Scientist: How can a small helical binder cover exposed hydrophobic side chains and also satisfy the backbone polar groups of a loop? That is the problem posed by this site on the molybdopterin synthase sulfur carrier subunit.

The target sequence is MQVTVLYFGMLKDLFPDERQPIELADGETVAGLLRLSQEHASKQSDVWMALAVAVNREYAGVDTVLKDGDEVALLPPVSGGCEVVV

The starting minibinder is GLAEARRFLAEIRERNEYFIRRYREFAADPDPDRDEVEALAREMVEYARESEREMKRRIRELGSADRRELLREMKRHWRKFSKEMVEVAFKLM

Co-folded model of the target and the binder:
Amino acid sequence: MQVTVLYFGMLKDLFPDERQPIELADGETVAGLLRLSQEHASKQSDVWMALAVAVNREYAGVDTVLKDGDEVALLPPVSGGCEVVV
Amino acid sequence: GLAEARRFLAEIRERNEYFIRRYREFAADPDPDRDEVEALAREMVEYARESEREMKRRIRELGSADRRELLREMKRHWRKFSKEMVEVAFKLM
Repeated sequence: MQVTVLYFGMLKDLFPDERQPIELADGETVAGLLRLSQEHASKQSDVWMALAVAVNREYAGVDTVLKDGDEVALLPPVSGGCEVVV
Repeated sequence: GLAEARRFLAEIRERNEYFIRRYREFAADPDPDRDEVEALAREMVEYARESEREMKRRIRELGSADRRELLREMKRHWRKFSKEMVEVAFKLM
């Protein structure tokens, strides 16, 4: 399946547009996509290890299953959410 | 107790308002400084880690009724700022 990955601000310089959309195995999750993004990053930093994901313009948890045609944005986390207080 | 946890949530709200304001300024800038955009993202990541640890500690100290009330307030807070952050982030993508 294919997803479109959008990169916040400075992340565009690390991921050339030619790698979008990204082909994923059926049933792949947000967690799997984050691991893949970290493996392809040319720069290791704390920002990469703590990025959050919005699926179709809504923040999504790591267990969210991705579907063909999903729009996936990597962006900074927002503090004070119920899900992050576990 | 609950009053202290509410004050800490207010601190988180002020910090999120600051982050959103800064990103809106970047979105309005035709040529924003990429190092400053990255530095702000790093601040958000670090603050998210710090505030999560502190809020977890404060929630453990609450009884069940107070915990439920605080979590309702946090849910409203989350809905507001997650929407605002997605909105400004897409202007920067």

Colleague: The structures and binding effects we discuss are all computed, and none is measured. Each candidate is compared with the template, meaning the best design so far.

Scientist: Take the binder edit M85F, in helix 3. The methionine lies against target F8, Y59, P76 and V78.

Colleague: The modelled interface holds level. Phenylalanine keeps those partners and adds target L75, but binder H77 loses its backbone hydrogen bond to target S79 while binder W78 gains one to target V78. The changes may cancel, and methionine stays.

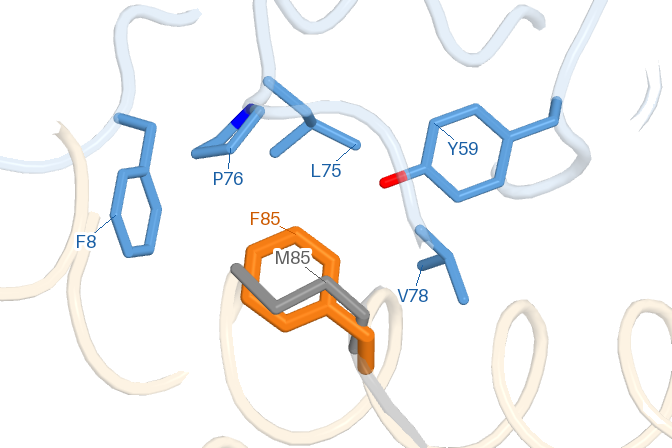
M85F beside target F8, Y59, L75, P76 and V78, with the old side chain gray, the new one orange and target residues blue. The close-ups each come from a single predicted structure, whose polar contacts are dashed; the description keeps to bonds found in a majority of the models.

Scientist: What about R49E in helix 2? The arginine only grazes target D46 and A50.

Colleague: The calculation has no real preference. Glutamate just brushes target A50, so the position is probably too peripheral in this pose for its charge to matter. Arginine remains.

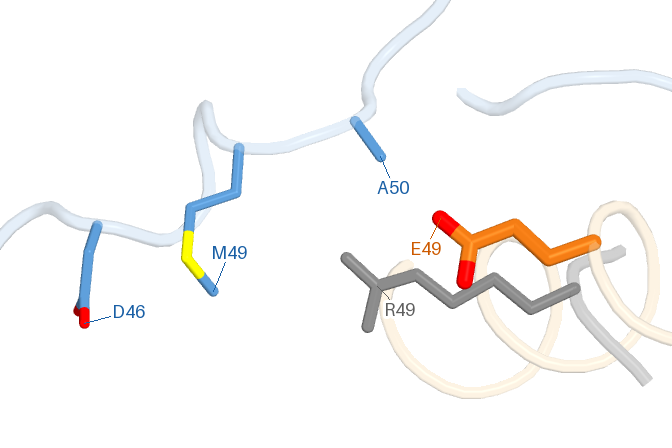
R49E with target D46, M49 and A50.

Scientist: Also in helix 2, E38 rests on target M10. How does E38F fare?

Colleague: It ties with the template by the score. The ring meets target L11 and V47 instead of M10, apparently swapping one patch for another without profit, so it is not kept.

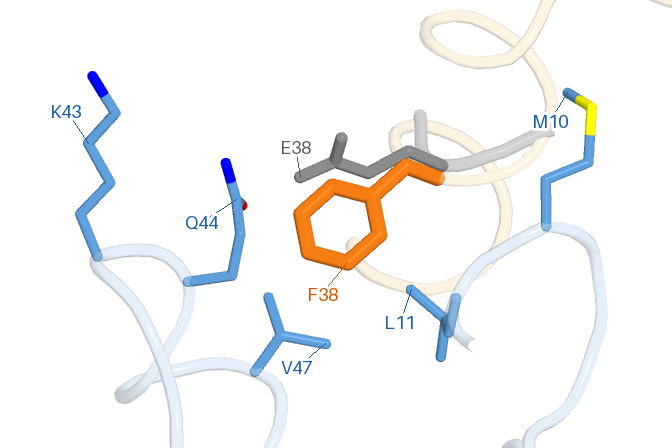
E38F among target M10, L11, K43, Q44 and V47.

Scientist: And E38D, shortening that same glutamate beside target M10?

Colleague: The modelled interface improves, and this becomes the template. Aspartate still touches M10, but the binder shifts. Its R42 reaches target M10, V45 meets target L14, and S51 hydrogen bonds to target S79, while R34 loses its salt bridge to target D13. The shorter side chain may let helix 2 settle more comfortably.

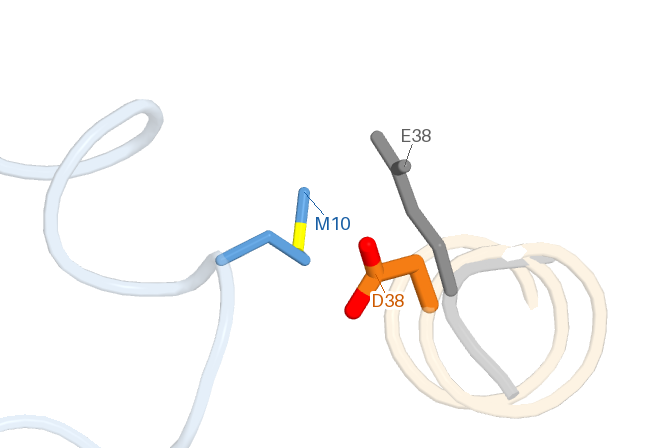
E38D near target M10, with the old binder laid onto the new pose.

Scientist: In helix 3, F90 now sits against target A54 and R57. What does F90L do?

Colleague: The calculation favors it, so leucine is carried forward. It keeps the same partners, while binder M93 gains target A73 and binder S82 forms a hydrogen bond with target Y59. Perhaps a smaller hydrophobic group lets the helix fit the target's strands better.

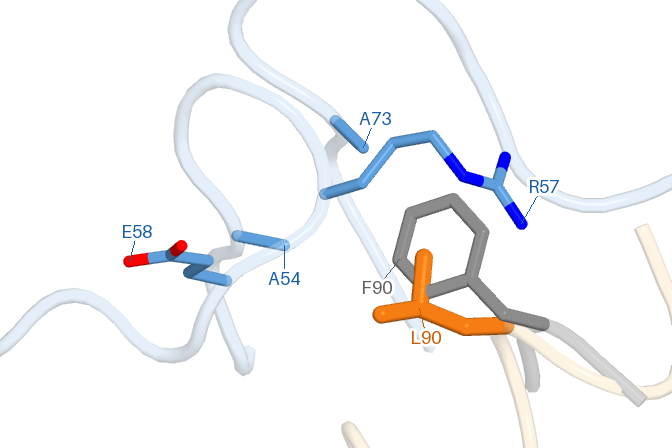
F90L with target A54, R57, E58 and A73.

Scientist: One turn back, binder V86 contacts target Y59 and L75. What happens with V86F?

Colleague: The modelled interface deteriorates sharply, and the binder can no longer be placed reliably. That leaves no new contacts to interpret, but a ring may be too large for the space valine fills. Valine stays.

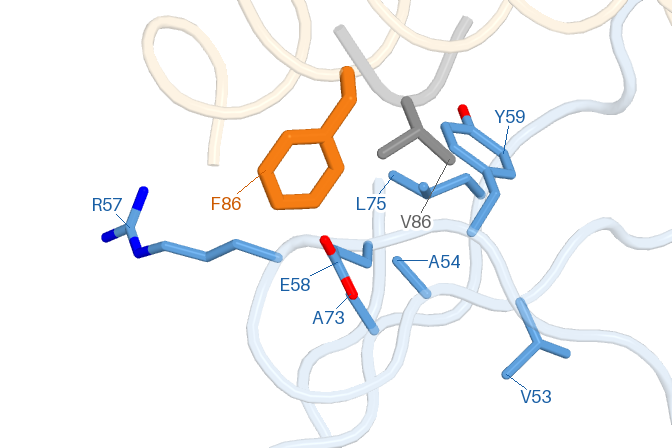
V86F amid target A54, R57, Y59, L75 and their neighbors.

Scientist: In helix 1, N16 hydrogen bonds to the backbone of target S79. Suppose the edit is N16Q.

Colleague: It is strongly disfavored by the calculation, with no trustworthy binding arrangement, so asparagine remains. Glutamine offers the same amide one carbon farther out. Hydrogen bonds depend on distance and angle, and the extra reach plausibly spoils this one.

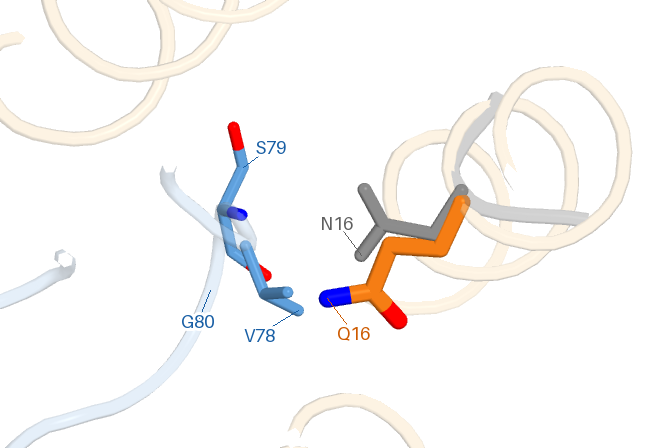
N16Q beside target V78, S79 and G80.

Scientist: Farther along helix 1, Y23 leans on target F8. How about Y23F?

Colleague: That candidate is far inferior by the score and is dropped. The ring still meets F8, but the binder moves, and helix 2 loses contacts with target L14, V47 and P77. The hydroxyl may help hold the arrangement, though the contacts do not show how.

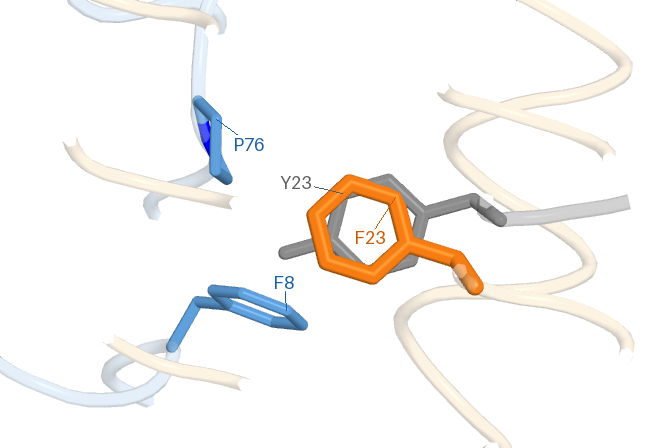
Y23F with target F8 and P76.

Scientist: R67, in helix 3, has no lasting contact with the target. What comes of R67E?

Colleague: The modelled interface is essentially unchanged. Glutamate finds no steady partner either, which probably explains the indifference, although the bond from binder S82 to target Y59 disappears. The template stands.

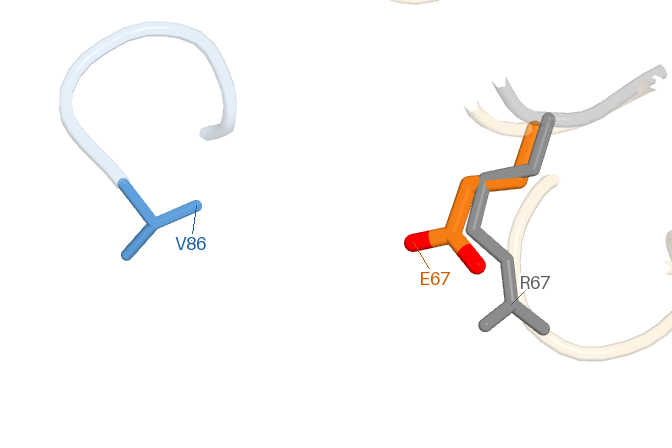
R67E with target V86.

Scientist: Consider K56L and K83A together. Binder K56, in helix 2, has no consistent target partner, while K83, in helix 3, lies against target Y59.

Colleague: The calculation heavily disfavors the pair and yields no dependable complex, so both lysines stay. Alanine could remove useful cover from Y59, or leucine could disturb helix 2. This candidate cannot separate the two.

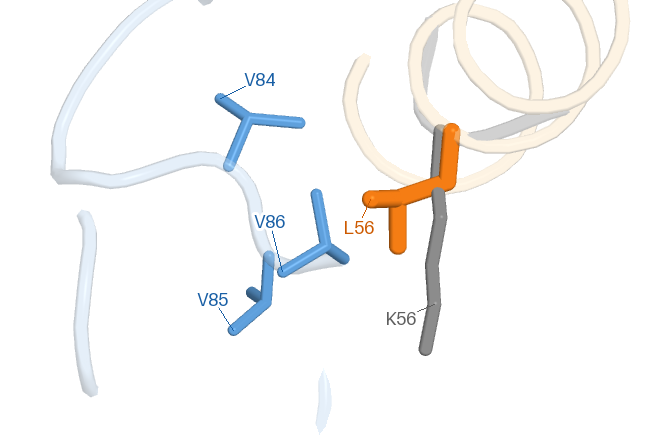
K56L with target V84, V85 and V86.

Scientist: R42, in helix 2, lightly touches target M10 and L14. Does R42K change anything?

Colleague: By the score, the two are about equal. Lysine skims only L14, and binder W78 loses a hydrogen bond to the backbone of target A50. Keeping the charge at a lightly engaged position may be enough, and arginine is retained.

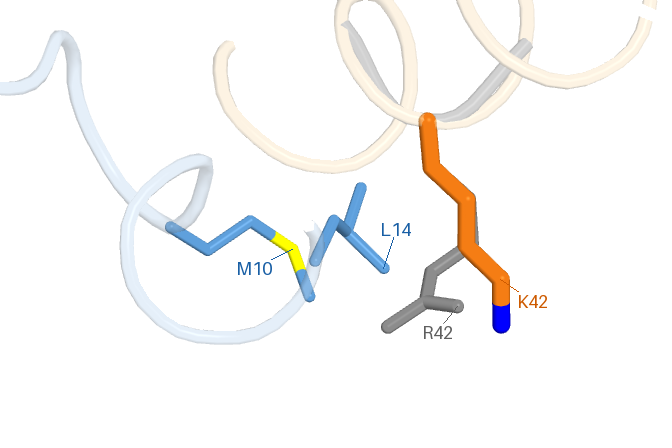
R42K near target M10 and L14.

Scientist: What about K56M alone, replacing that lysine with no regular partner?

Colleague: The modelled interface deteriorates greatly, so the edit is discarded. Methionine reaches target V84, but the binder shifts and helix 2 loses target L14, V47 and P77. Both candidates with a hydrophobic residue here fare badly, suggesting that the lysine's charge or polarity helps maintain the pose.

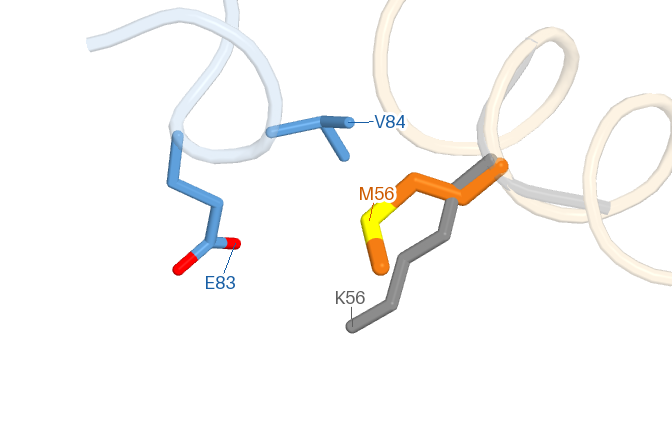
K56M with target E83 and V84, the old binder laid onto the new pose.

Scientist: Now V45A with A48M, both in helix 2. The valine contacts target L14, F15 and P77, and the alanine contacts target V47 and P77.

Colleague: This pair is much inferior by the score, and its position on the target is uncertain. Shrinking the valine may leave a gap, while enlarging the alanine may crowd P77. Either could be responsible, and neither is kept.

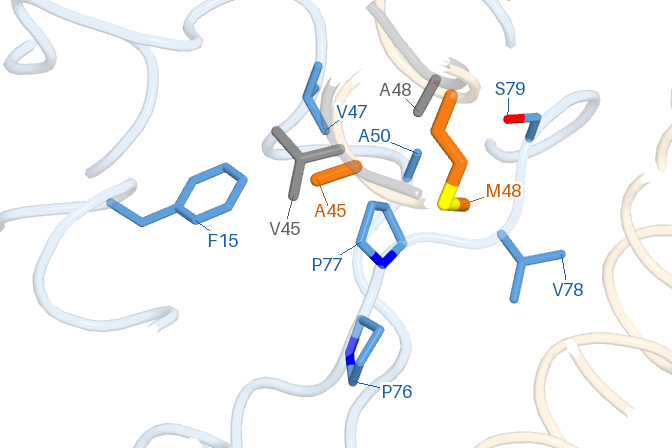
V45A and A48M with target F15, V47, A50 and P76 through S79.

Scientist: In the same helix, take M44Q with E52F. The methionine lies on target P76 and P77. The glutamate touches target S79 and G80 and hydrogen bonds to the backbone of G80 and G81.

Colleague: The modelled interface improves, and both edits enter the template. Glutamine keeps P76 and hydrogen bonds to the backbone of P77. Phenylalanine gives up the glutamate's bonds and rests against target D46 and G81. Elsewhere, binder D38 bonds to the backbone of target M10, and binder R42 forms a salt bridge with target D13. An amide suits an exposed proline carbonyl, and a ring can lie flat on glycine, but neither edit can be credited alone.

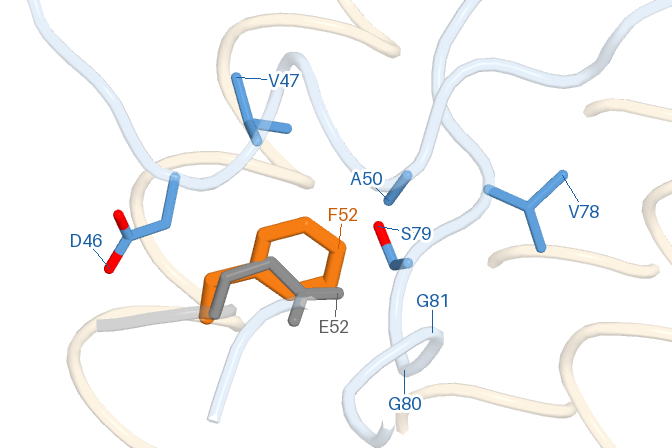
E52F with target D46, V47, A50 and V78 through G81.

Scientist: On this template, what about R79E with M85F in helix 3? The arginine grazes target Y59, and the methionine now contacts target A52 and P76.

Colleague: The calculation rates it about even, so neither is adopted. Glutamate stays marginal to Y59. The ring adds target L75 and V78, but binder F52 loses target G81 and binder A48 loses target S79. As before, extra contact at position 85 seems offset elsewhere.

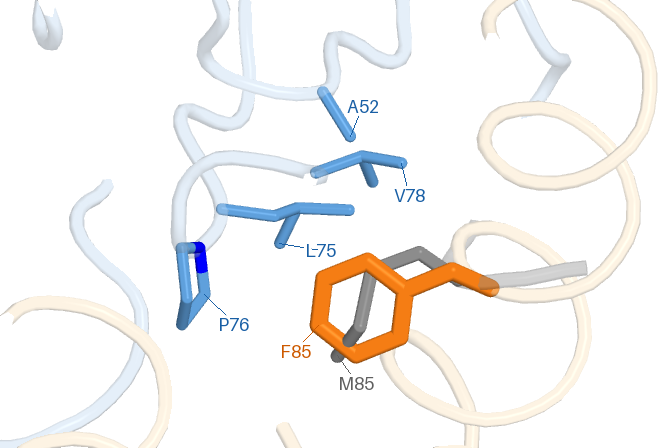
M85F with target A52, L75, P76 and V78.

Scientist: Binder R49 now touches target V47 and sits near the like charge of target K43. How does R49E fare in this setting?

Colleague: The modelled interface neither improves nor deteriorates appreciably. Glutamate keeps V47, forms a salt bridge with K43 and hydrogen bonds to target S45, while binder K75 loses contact with target E83. Exposed charge pairs often gain little because water competes for them, which may apply here. Arginine stays.

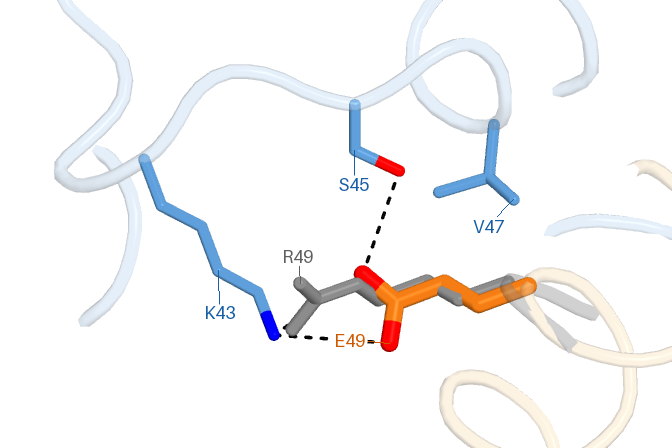
R49E with target K43, S45 and V47.

Scientist: Which design is best overall?

Colleague: The one carrying E38D, M44Q, E52F and F90L. It is far superior to the start by the score, and its interface is predicted with confidence.

Its sequence is GLAEARRFLAEIRERNEYFIRRYREFAADPDPDRDEVDALAREQVEYARESFREMKRRIRELGSADRRELLREMKRHWRKFSKEMVEVALKLM

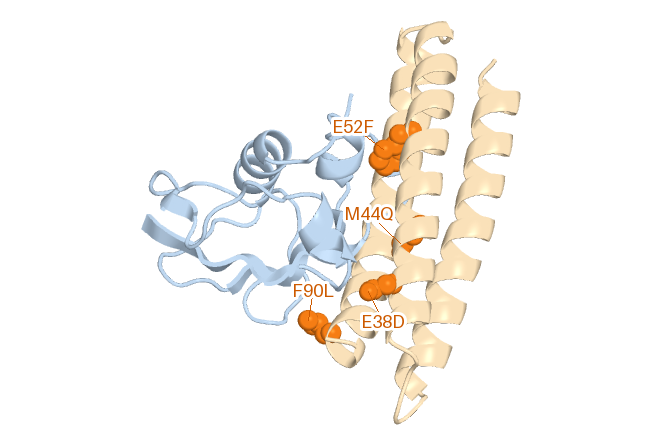
The final complex, with the target pale blue, the binder pale orange and side chains that differ from the start as orange spheres.

Scientist: So what does this target want from a binder?

Colleague: The predictions favor hydrophobic cover of the right size. Binder Y23, A89, L92 and M93 surround target F8, while M85, a compact V86 and L90 lie along the target's strands. Binder V45 and a small A48 meet target P77, and W78 covers target V62, V78 and G81.

They also favor well-placed polar groups: binder N16 and H77 for the backbone of target S79, and a short D38 at target M10. Q44 and F52 are favored as a pair along the loop from target P76 to G81. Lysine is preferred at binder position 56, where it ends up forming a salt bridge with target D46.

The calculation argues against a ring at binder position 86, a longer amide at 16, removing the hydroxyl at 23, a hydrophobic residue at 56, or combining V45A with A48M. Reversing peripheral charges or adding contacts for their own sake brings little predicted gain.